# Reading a Nanobody Interface: the SPOR Domain-Containing Protein from Cyanophyceae

Target, SPOR domain-containing protein: MFNPPNPLPQPHQATQSPPILNRKAVRYCHIVLPDLPKPVSAILYGGKLYSYVRLYPTLASAQRATERLMVRGNTVVLTEVRKGLIVWVFESDAQPVSPANPRRPTIR

Starting nanobody, numbered sequentially along the chain: EVQLVESGGGLVQAGESLRLSCAASGSISKILGMGWYRQPPGKQREGVAAINNLNKIHYAESVKGRFAISKANAKNTVYLQMNSLRPEDTAVYYCKVTHDNIRYWGQGTQVTVSS

Folding the sequences together gives this model.
């Protein structure tokens, strides 16, 4: 399980291998996005906000989804939870609405 | 099950206009929001314009007054009218559509503005 406390480890690489993070590496929150009327679930990681995409039950399914997202210009991180892996995408225009305090990843 | 098709990109001279289109197809029930993002060469993808299902519109500061976002709900299509184009608008432009809390991104269309 990855536990990088700093900004993303993979800017500018030809091959992509998004990090799989544990609950200690991220802080859960909600964010406002310009294209959506309601806040969405997000994580803060490495000083950046990533919005929730979907929970995948297996590593293989999460990896396929990640590849499709990255081909379309997304920066992706994953979190490991009891039911599988959650895919998150970087949102440069996000504004947080949740308290800054970290919560443990308890989506399991 | 939703597919996005962008079109309308190309090579133009500074000061010219382009209109991008992004049509969503497939099993579509409720679109919550639509938007345009761009990735300039060597930079991270950034937001350009967005419109939600309450018709609230948002623009990046660098494009206000030059770009206009609109949508045709009957066609599940979002448009970006890009006027007074500048070389710094050169980027791959992606549409994003949120349908039933699932976010879809298009494959991107290249816009190149020569001086």
């Amino acid at each position: 399980m990855f536990n990088p406390p700093n900004p993303l480890p993979q800017p500018h690489q030809a091959t992509q291998s998004p990090p799989i993070l544990n609950r200690k590496a991220v802080r859960y929150c909600h964010i406002v996005l310009p294209d959506l009327p309601k806040p969405v679930s997000a994580i803060l990681y490495g000083g950046k906000l990533y919005s929730y995409v979907r929970l995948y039950p297996t590593l293989a399914s999460a990896q396929r989804a990640t590849e499709r997202l990255m081909v379309r210009g997304n920066t992706v991180v994953l979190t490991e939870v009891r039911k599988g892996l959650i895919v998150w995408v970087f949102e440069s225009d996000a504004q947080p609405v949740s308290p800054a305090n970290p919560r443990r990843p308890t989506i399991r | 099950e939703v597919q996005l098709v962008e079109s309308g990109g190309g090579l133009v001279q500074a000061g010219e206009s382009l209109r991008l289109s992004c049509a969503a197809s497939g099993s579509i029930s409720k679109i919550l929001g639509m938007g345009w993002y761009r990735q300039p060469p060597g930079k991270q993808r950034e937001g350009v314009a967005a419109i939600n299902n309450l018709n609230k519109i948002h623009y990046a500061e660098s494009v206000k007054g030059r770009f206009a976002i609109s949508k045709a709900n009957a066609k599940n299509t979002v448009y970006l009218q890009m006027n007074s184009l500048r070389p710094e608008d050169t980027a791959v432009y992606y549409c994003k559509v949120t349908h039933d809390n699932i976010r879809y991104w298009g494959q991107g269309t290249q816009v190149t503005v020569s001086s």

Both the structures and the changes in binding described here come from computer prediction; none of them has been measured in a laboratory.

## 1. N52Y/L54I/R103H

The first template is the starting nanobody. Two mutations fall in CDR2 (N52Y and L54I) and one in CDR3 (R103H). Is binding lost with N52Y/L54I/R103H?

Result: Yes, predicted binding declines by a large margin, and the template stays as it is.

In the template, the binder's N52 rests against L36 and P37 of the target, and L54 against P37. R103 does more: it hydrogen-bonds to S51 and to the backbone of Y52, and forms a salt bridge with E91. The variant has no reliably predicted arrangement, so none of these contacts can be counted on. One plausible factor is charge, since histidine is usually less positively charged than arginine and would pair less well with E91. The three changes are not separated.

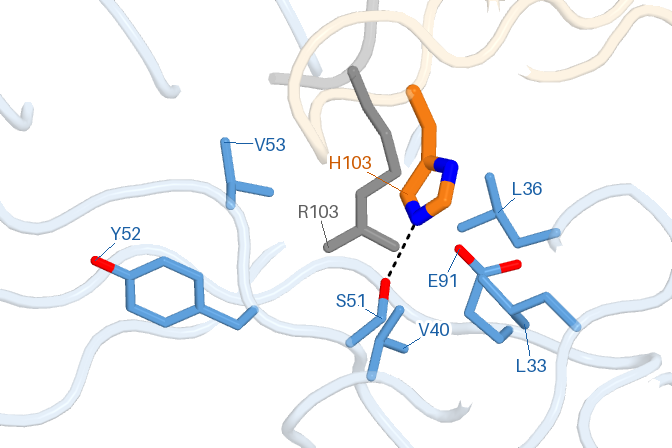
Close-up of R103H, with the old side chain in gray, the new one in orange and target residues in blue, including S51, Y52 and E91. Here and below, any dashes link polar atoms that lie close in one sampled model; the description keeps to bonds found in a majority of the models.

## 2. G33N/T98N

This variant puts asparagine at two places, G33 in CDR1 and T98 in CDR3. Would G33N/T98N tighten or loosen the grip on the target?

Result: Loosen it, and by a lot, according to the prediction. The template is kept.

G33 has only light contact with the target's D35 and L36, while T98 sits against L36. With both asparagines in place, the modelled complex is too uncertain to show what either one does. Glycine has no side chain beyond a hydrogen, so N33 adds bulk where there was almost none, and that may crowd the site. T98N could equally be responsible.

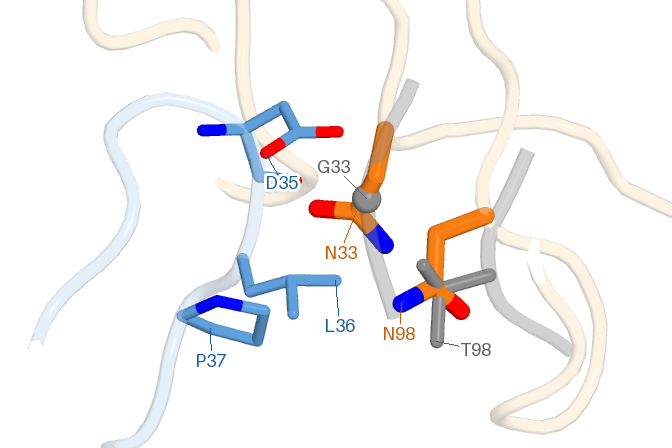
Close-up of G33N and T98N beside the target's D35, L36 and P37.

## 3. G33W/N53R/I102E

Here a large aromatic ring enters CDR1 (G33W), a positive charge enters CDR2 (N53R) and a negative charge enters CDR3 (I102E). Categorise G33W/N53R/I102E: affinity-enhancing, affinity-reducing, or affinity-neutral.

Result: Affinity-reducing, with a large predicted drop. The template does not change.

All three template residues are light touches: G33 on D35 and L36, N53 on P37, and I102 on R54. No trustworthy placement emerges for the variant, so their replacements cannot be assigned contacts. Size is a likely part of the problem, because tryptophan is the bulkiest side chain and it replaces the smallest residue. How much the two new charges contribute is unknown.

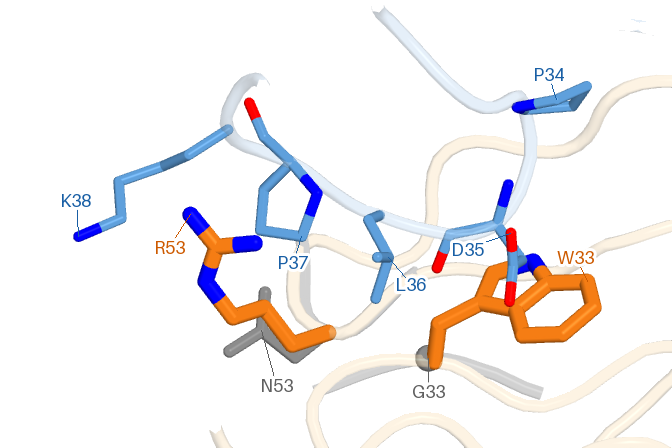
Close-up of N53R and G33W, with the variant laid onto the earlier design's pose, near the target's D35, L36 and P37.

## 4. L32N/A50I/K96R/R103L

Four mutations arrive together: L32N in CDR1, A50I in CDR2, and K96R and R103L in CDR3. Is binding lost with L32N/A50I/K96R/R103L?

Result: Yes, the prediction shows a large decline, and the template carries on unchanged.

Two of these positions hold charge pairs in the template. K96 forms salt bridges with the target's D35 and E91, and R103 forms one with E91 alongside its hydrogen bonds to S51 and the Y52 backbone. A50 lies against P34 and D35, and L32 lightly touches D35, L36 and P37. The variant's interface is not confidently resolved. Leucine at 103 has no charge to offer E91, which probably hurts, while K96R keeps its positive charge. No single mutation can be blamed.

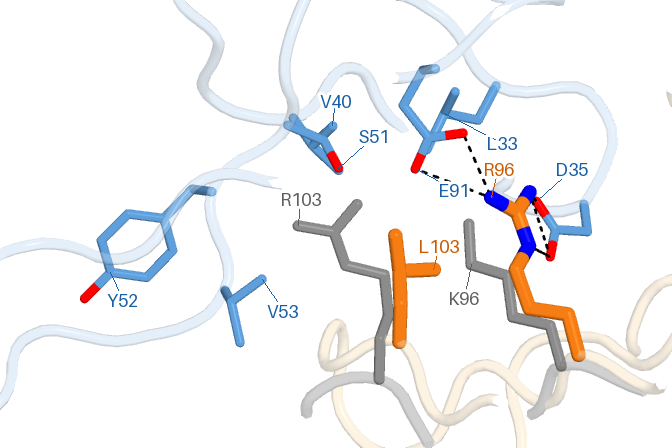
Close-up of R103L and K96R beside the target's D35, S51, Y52 and E91.

## 5. L32V/N53R/L54F/R103N

This variant trims L32 to valine in CDR1, changes two neighbors in CDR2 (N53R and L54F), and replaces the CDR3 arginine with asparagine (R103N). Would L32V/N53R/L54F/R103N tighten or loosen the grip on the target?

Result: Loosen it; the predicted loss is large, and the template remains.

L32, N53 and L54 all meet the target around P37, with L32 also reaching D35 and L36. R103 holds S51, Y52 and E91. The prediction does not settle on a dependable position for the variant. Asparagine is polar but uncharged, so the salt bridge with E91 cannot form, which may account for part of the loss. The other three mutations remain possible causes.

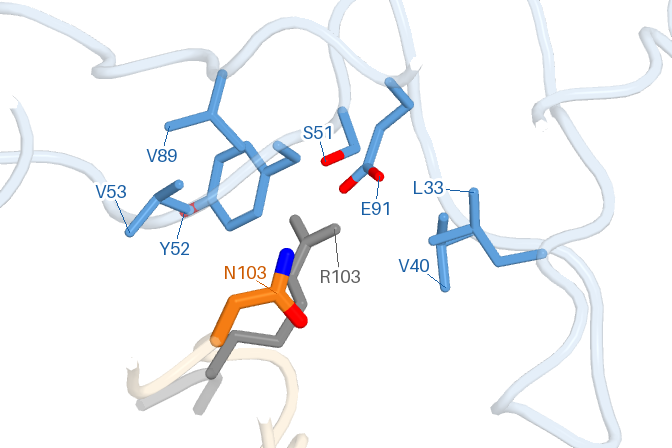
Close-up of R103N, with the variant laid onto the earlier design's pose, near the target's S51, Y52, V89 and E91.

## 6. I51L/N52I/I102V

These are swaps toward or among greasy side chains: I51L and N52I in CDR2, and I102V in CDR3. Categorise I51L/N52I/I102V: affinity-enhancing, affinity-reducing, or affinity-neutral.

Result: Affinity-reducing, again by a wide predicted margin. The template holds its place.

I51 and I102 have slight contact with the target's D35 and R54 respectively, and N52 sits against L36 and P37. The new interface cannot be read with confidence. I51L and I102V are modest changes in size and keep the same greasy character, so the template's contacts do not explain why the drop is so large.

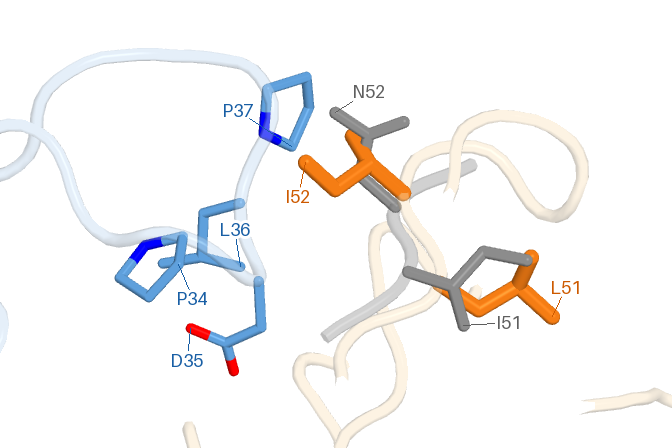
Close-up of N52I and I51L near the target's P34, D35, L36 and P37.

## 7. L32W/R103Q

One mutation is in CDR1 (L32W) and one in CDR3 (R103Q). Is binding lost with L32W/R103Q?

Result: Yes, predicted binding falls far below the template's, and the template is retained.

L32 brushes D35, L36 and P37 on the target, while R103 makes its hydrogen bonds to S51 and Y52 and its salt bridge with E91. Once more, the variant's placement is too doubtful to list new contacts. Glutamine can still hydrogen-bond but carries no charge, so the likely cost at 103 is the pairing with E91. The large ring at 32 may matter as much.

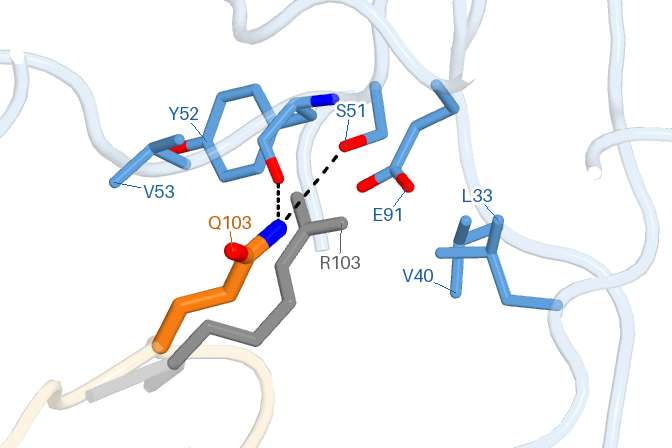
Close-up of R103Q beside the target's S51, Y52, V53 and E91.

## 8. A50N/N52D/H58A

All three mutations lie in CDR2: A50N, N52D and H58A. Would A50N/N52D/H58A tighten or loosen the grip on the target?

Result: Loosen it, by prediction. The drop is clear, and the template stays.

These residues line the same stretch of target: A50 against P34 and D35, N52 against L36 and P37, and H58 against P34. The model gives no firm picture of them after the change. Alanine is much smaller than histidine, so H58A probably gives up contact surface at P34. Whether A50N or N52D helps or harms cannot be told from this combination.

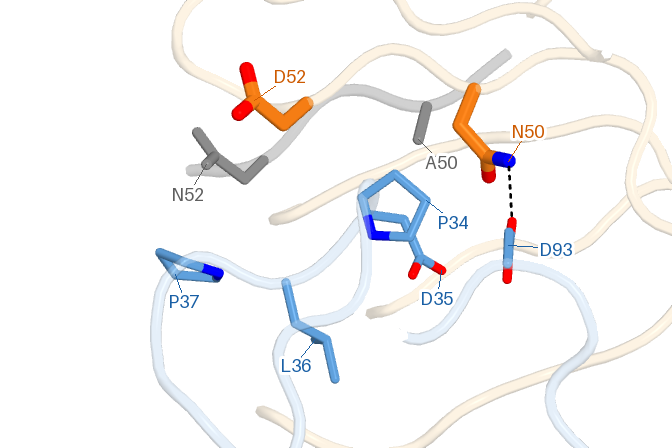
Close-up of N52D and A50N near the target's P34, D35, L36 and P37.

## 9. L32F/N52R

This variant places phenylalanine at 32 in CDR1 and arginine at 52 in CDR2. Categorise L32F/N52R: affinity-enhancing, affinity-reducing, or affinity-neutral.

Result: Affinity-reducing, with a large predicted fall. The template is still the starting nanobody.

Both positions face the target's L36 and P37, with L32 also grazing D35. The variant's binding arrangement is not predicted with any certainty. Arginine is far longer than asparagine, so it may not fit where N52 lies close to the target. The larger ring at 32 is a second suspect, and the two are not tested apart.

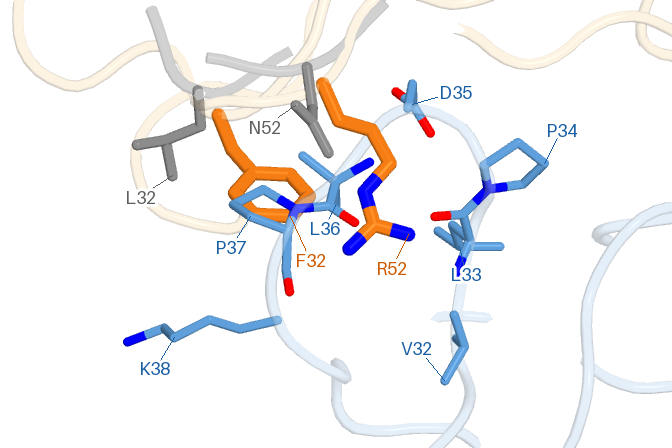
Close-up of N52R and L32F, with the variant laid onto the earlier design's pose, near the target's D35, L36 and P37.

## 10. I28T/N52T/L54E/R103K

Four mutations span all three loops: I28T in CDR1, N52T and L54E in CDR2, and R103K in CDR3. Is binding lost with I28T/N52T/L54E/R103K?

Result: No, it's gained, and the predicted improvement is large. This variant becomes the template.

The binder shifts on the target. T52 still meets L36 and P37 and adds D35, while E54 keeps the contact with P37. K103 gives up the links to S51 and Y52 but retains the salt bridge with E91, rests against V89, and makes a hydrogen bond from its backbone to N74. L32 now sits against L36, and Y37 reaches D93. There are losses too: Q44 leaves F90, and R45 drops its hydrogen bonds to R72 and N74. Lysine's positive charge probably helps by preserving the pairing with E91. Position 28 has no steady contact before or after, and the gain belongs to the set.

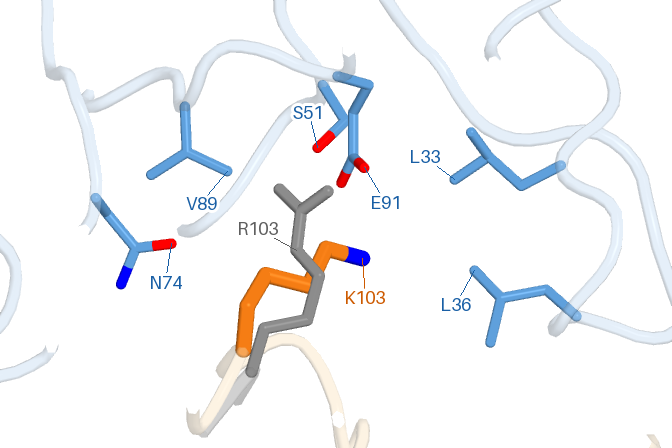
Close-up of R103K, with the old binder laid onto the new pose, near the target's S51, N74, V89 and E91.

## 11. H99Q/D100G

Two neighboring CDR3 residues change, H99Q and D100G. Would H99Q/D100G tighten or loosen the grip on the target?

Result: Tighten it, by a clear predicted step. The variant is the new template.

The contacts say little about why. Position 99 has no steady contact with the target as histidine or as glutamine. D100 lightly touches R54, and G100 loses even that. Any benefit may be indirect, perhaps through the loop itself, but the contacts do not show it.

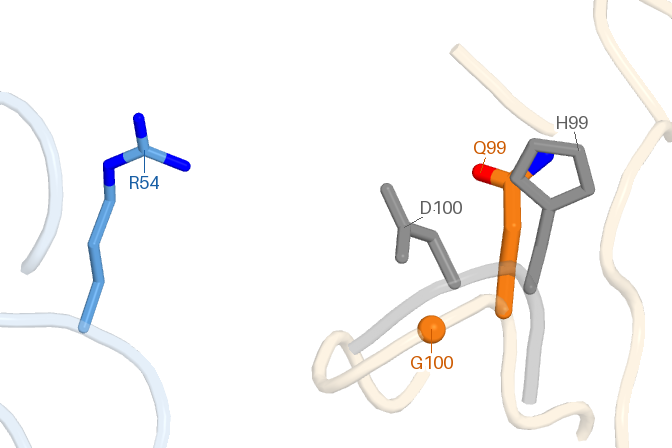
Close-up of D100G and H99Q near the target's R54.

## 12. G33Y/A50S/Y104W

The mutations here are G33Y in CDR1, A50S in CDR2 and Y104W in CDR3. Categorise G33Y/A50S/Y104W: affinity-enhancing, affinity-reducing, or affinity-neutral.

Result: Affinity-reducing, by a large predicted amount. The template from the previous trial continues.

In that template, G33 skims D35 and L36, A50 lies against P34 and D35, and Y104 against R72. The variant has no well-defined predicted interface. Tyrosine at 33 adds a large ring where glycine leaves open space, so crowding is a reasonable suspicion. A50S is a small change and Y104W keeps an aromatic ring, but neither is cleared.

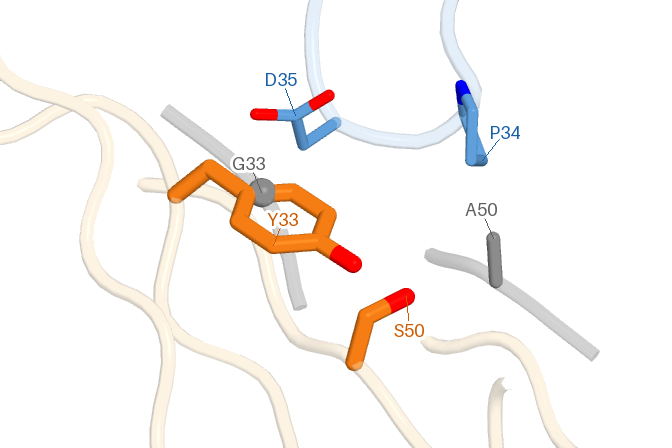
Close-up of G33Y and A50S beside the target's P34 and D35.

## 13. M34R/T52D/N101T

One mutation falls in each loop: M34R in CDR1, T52D in CDR2 and N101T in CDR3. Is binding lost with M34R/T52D/N101T?

Result: No, it's gained. The predicted improvement is clear, and the variant becomes the template.

R34 touches D35 as lightly as M34 did. D52 keeps L36 and P37 but leaves D35. T101 retains the hydrogen bond to the V53 backbone and lies against Y52 as well as V53. The binder shifts again: R45 regains its hydrogen bonds to the R72 backbone and to N74, and Y37 trades D93 for F2. K103 loses its backbone hydrogen bond to N74. The recovered polar contacts of R45 may contribute, but the three mutations share the credit.

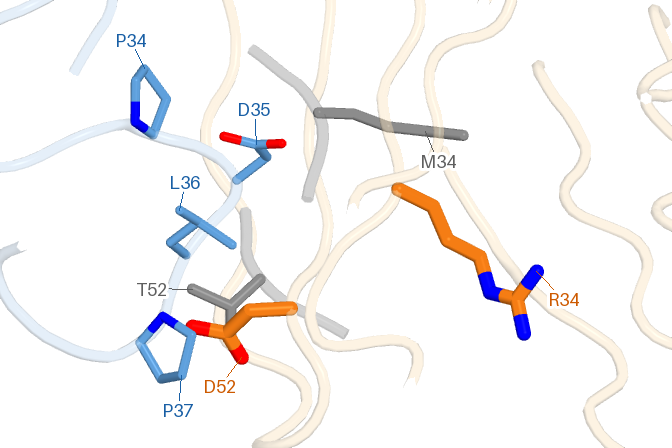
Close-up of T52D and M34R near the target's P34, D35, L36 and P37.

## 14. R34M/D52N/K103R

Three positions return to residues seen in the starting nanobody: R34M in CDR1, D52N in CDR2 and K103R in CDR3. Would R34M/D52N/K103R tighten or loosen the grip on the target?

Result: Loosen it, with a large predicted loss. The template is unchanged.

R103 gains plenty of local contacts: hydrogen bonds to S51 and the Y52 backbone, and a salt bridge with E91, in place of K103's contact with V89. M34 and N52 touch the same target residues as before. But the binder moves, and contacts near the start of the target chain disappear: Y37 and A50 leave F2, and H58 leaves M1. Losing that largely nonpolar contact may outweigh what R103 gains.

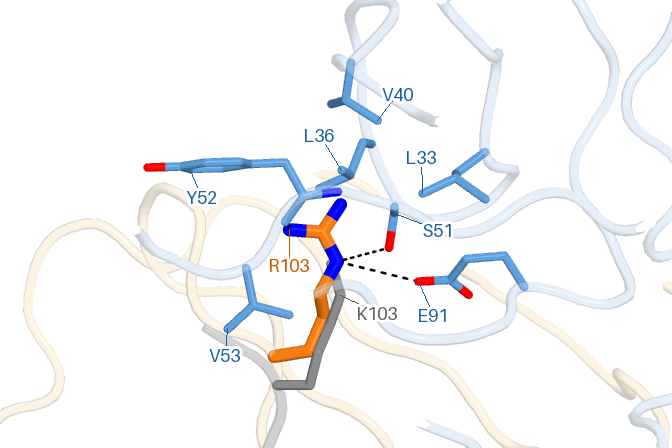
Close-up of K103R beside the target's S51, Y52, V53 and E91.

## 15. G33S/D52K/Y59F/T98K

This variant combines G33S in CDR1, D52K and Y59F in CDR2, and T98K in CDR3. Categorise G33S/D52K/Y59F/T98K: affinity-enhancing, affinity-reducing, or affinity-neutral.

Result: Affinity-reducing, and the predicted drop is large. The template stands.

T98 now hydrogen-bonds to D35 and rests against L36, while D52 meets L36 and P37. G33 and Y59 have only faint contact, with D35 and L36 and with F2 respectively. The variant's own contacts cannot be trusted. Lysine is considerably longer than aspartate, so D52K may fit poorly against L36 and P37. The remaining three mutations could also contribute.

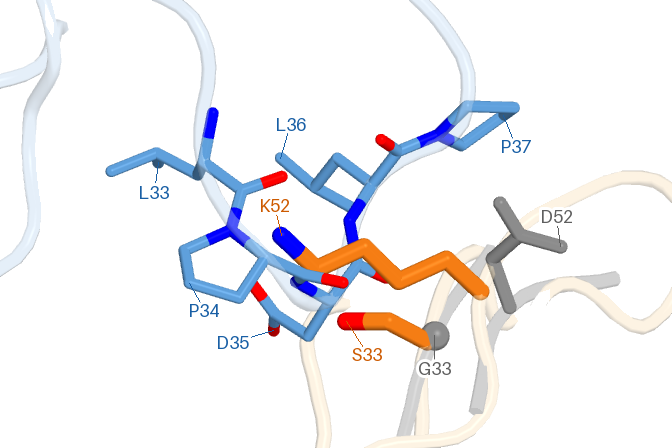
Close-up of D52K and G33S, with the variant laid onto the earlier design's pose, near the target's D35, L36 and P37.

## 16. L32I/K96F

L32I in CDR1 changes only the branching of a greasy side chain, while K96F in CDR3 exchanges a charge for an aromatic ring. Is binding lost with L32I/K96F?

Result: Yes, a large decline is predicted, and the template is kept.

L32 sits against L36, and K96 forms salt bridges with D35 and E91. The prediction offers no dependable interface for the variant. Phenylalanine has no charge and cannot replace those salt bridges, which is the likelier source of the loss, though L32I is not ruled out.

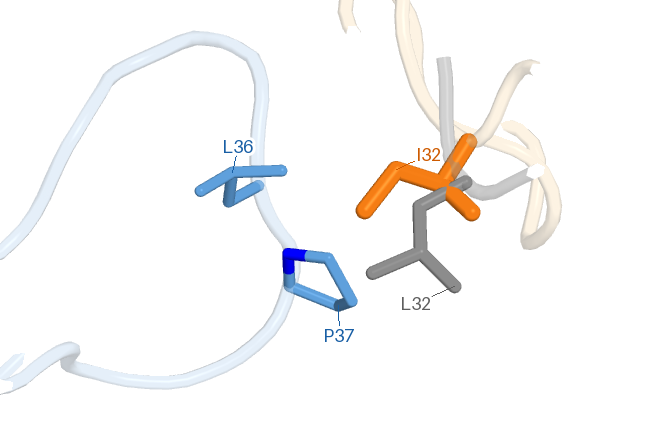
Close-up of L32I near the target's L36 and P37.

## 17. T98S/T101K

Both mutations are in CDR3, T98S and T101K. Would T98S/T101K tighten or loosen the grip on the target?

Result: Loosen it, by a large predicted margin. The template does not move.

S98 keeps everything T98 had: the hydrogen bond to D35 and the contact with L36. K101 stays against Y52 but loses V53, including the hydrogen bond to its backbone. The binder shifts, with K103 gaining a hydrogen bond to the Y52 backbone and W105 reaching L69. Y37 and A50 lose F2, and H58 loses M1. Those lost contacts, together with V53, probably cost more than the new ones return.

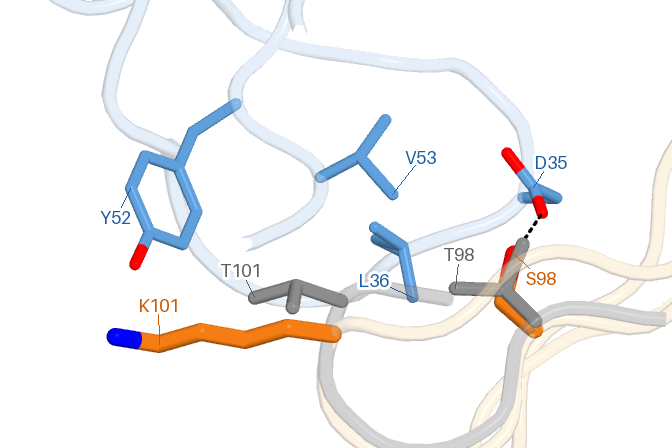
Close-up of T101K and T98S beside the target's D35, L36, Y52 and V53.

## 18. G33M/I102L

The mutations are G33M in CDR1 and I102L in CDR3. Categorise G33M/I102L: affinity-enhancing, affinity-reducing, or affinity-neutral.

Result: Affinity-reducing, with a large predicted loss. The template is retained.

G33 lightly touches D35 and L36, and I102 lies against V53 and R54. The variant cannot be placed on the target with confidence. Methionine adds a long side chain at a position that had none, so crowding is again a fair inference. Leucine matches isoleucine in size and greasiness, but its different shape could still matter.

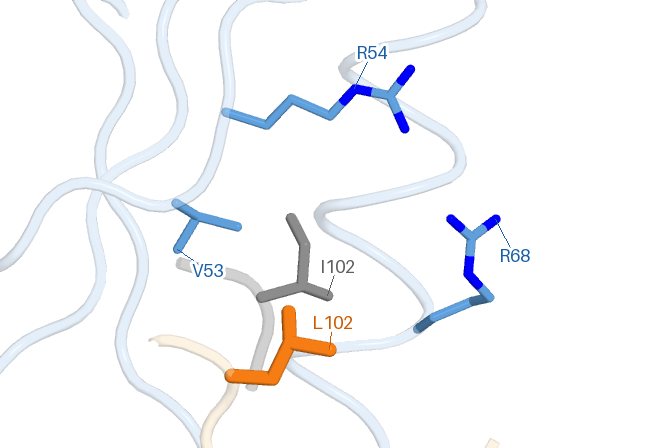
Close-up of I102L near the target's V53, R54 and R68.

## The best design

The best predicted design is the variant from trial 13. It differs from the starting nanobody by I28T/M34R/N52D/L54E/H99Q/D100G/N101T/R103K, and its predicted binding is far better.

Final nanobody: EVQLVESGGGLVQAGESLRLSCAASGSTSKILGRGWYRQPPGKQREGVAAIDNENKIHYAESVKGRFAISKANAKNTVYLQMNSLRPEDTAVYYCKVTQGTIKYWGQGTQVTVSS

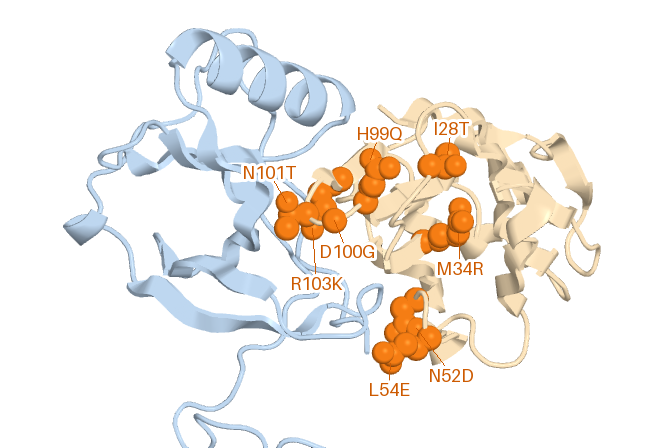
The whole final complex, with the target in pale blue, the binder in pale orange and the side chains that differ from the start as orange spheres.

## What this target wants from a binder

The predictions favor positive charge in CDR3 facing the target's D35 and E91. K96 bridges both, and every variant that changes it loses. At 103, uncharged or weakly charged replacements all appear in losing variants, while lysine arrives with the largest gain. Charge is not the whole story, since returning to arginine, alongside two other changes, also loses.

Around P34 to P37, they favor a close, compact fit. Keep G33, L32 and A50: every substitution tried there sits in a losing variant. At 52, avoid the larger tyrosine, isoleucine, arginine and lysine. Threonine and then aspartate are carried forward, though aspartate also appears in one losing combination. E54 is favored over the greasy alternatives tried.

For the strand at Y52 to R54, T101 and I102 are the residues to hold, and T98 should stay to serve D35 and L36. Contacts from Y37, A50 and H58 to M1 and F2 also deserve protection, because two losing variants give them up even while gaining contacts elsewhere.

Every variant joins several mutations, so these are preferences for combinations, not proven effects of single residues.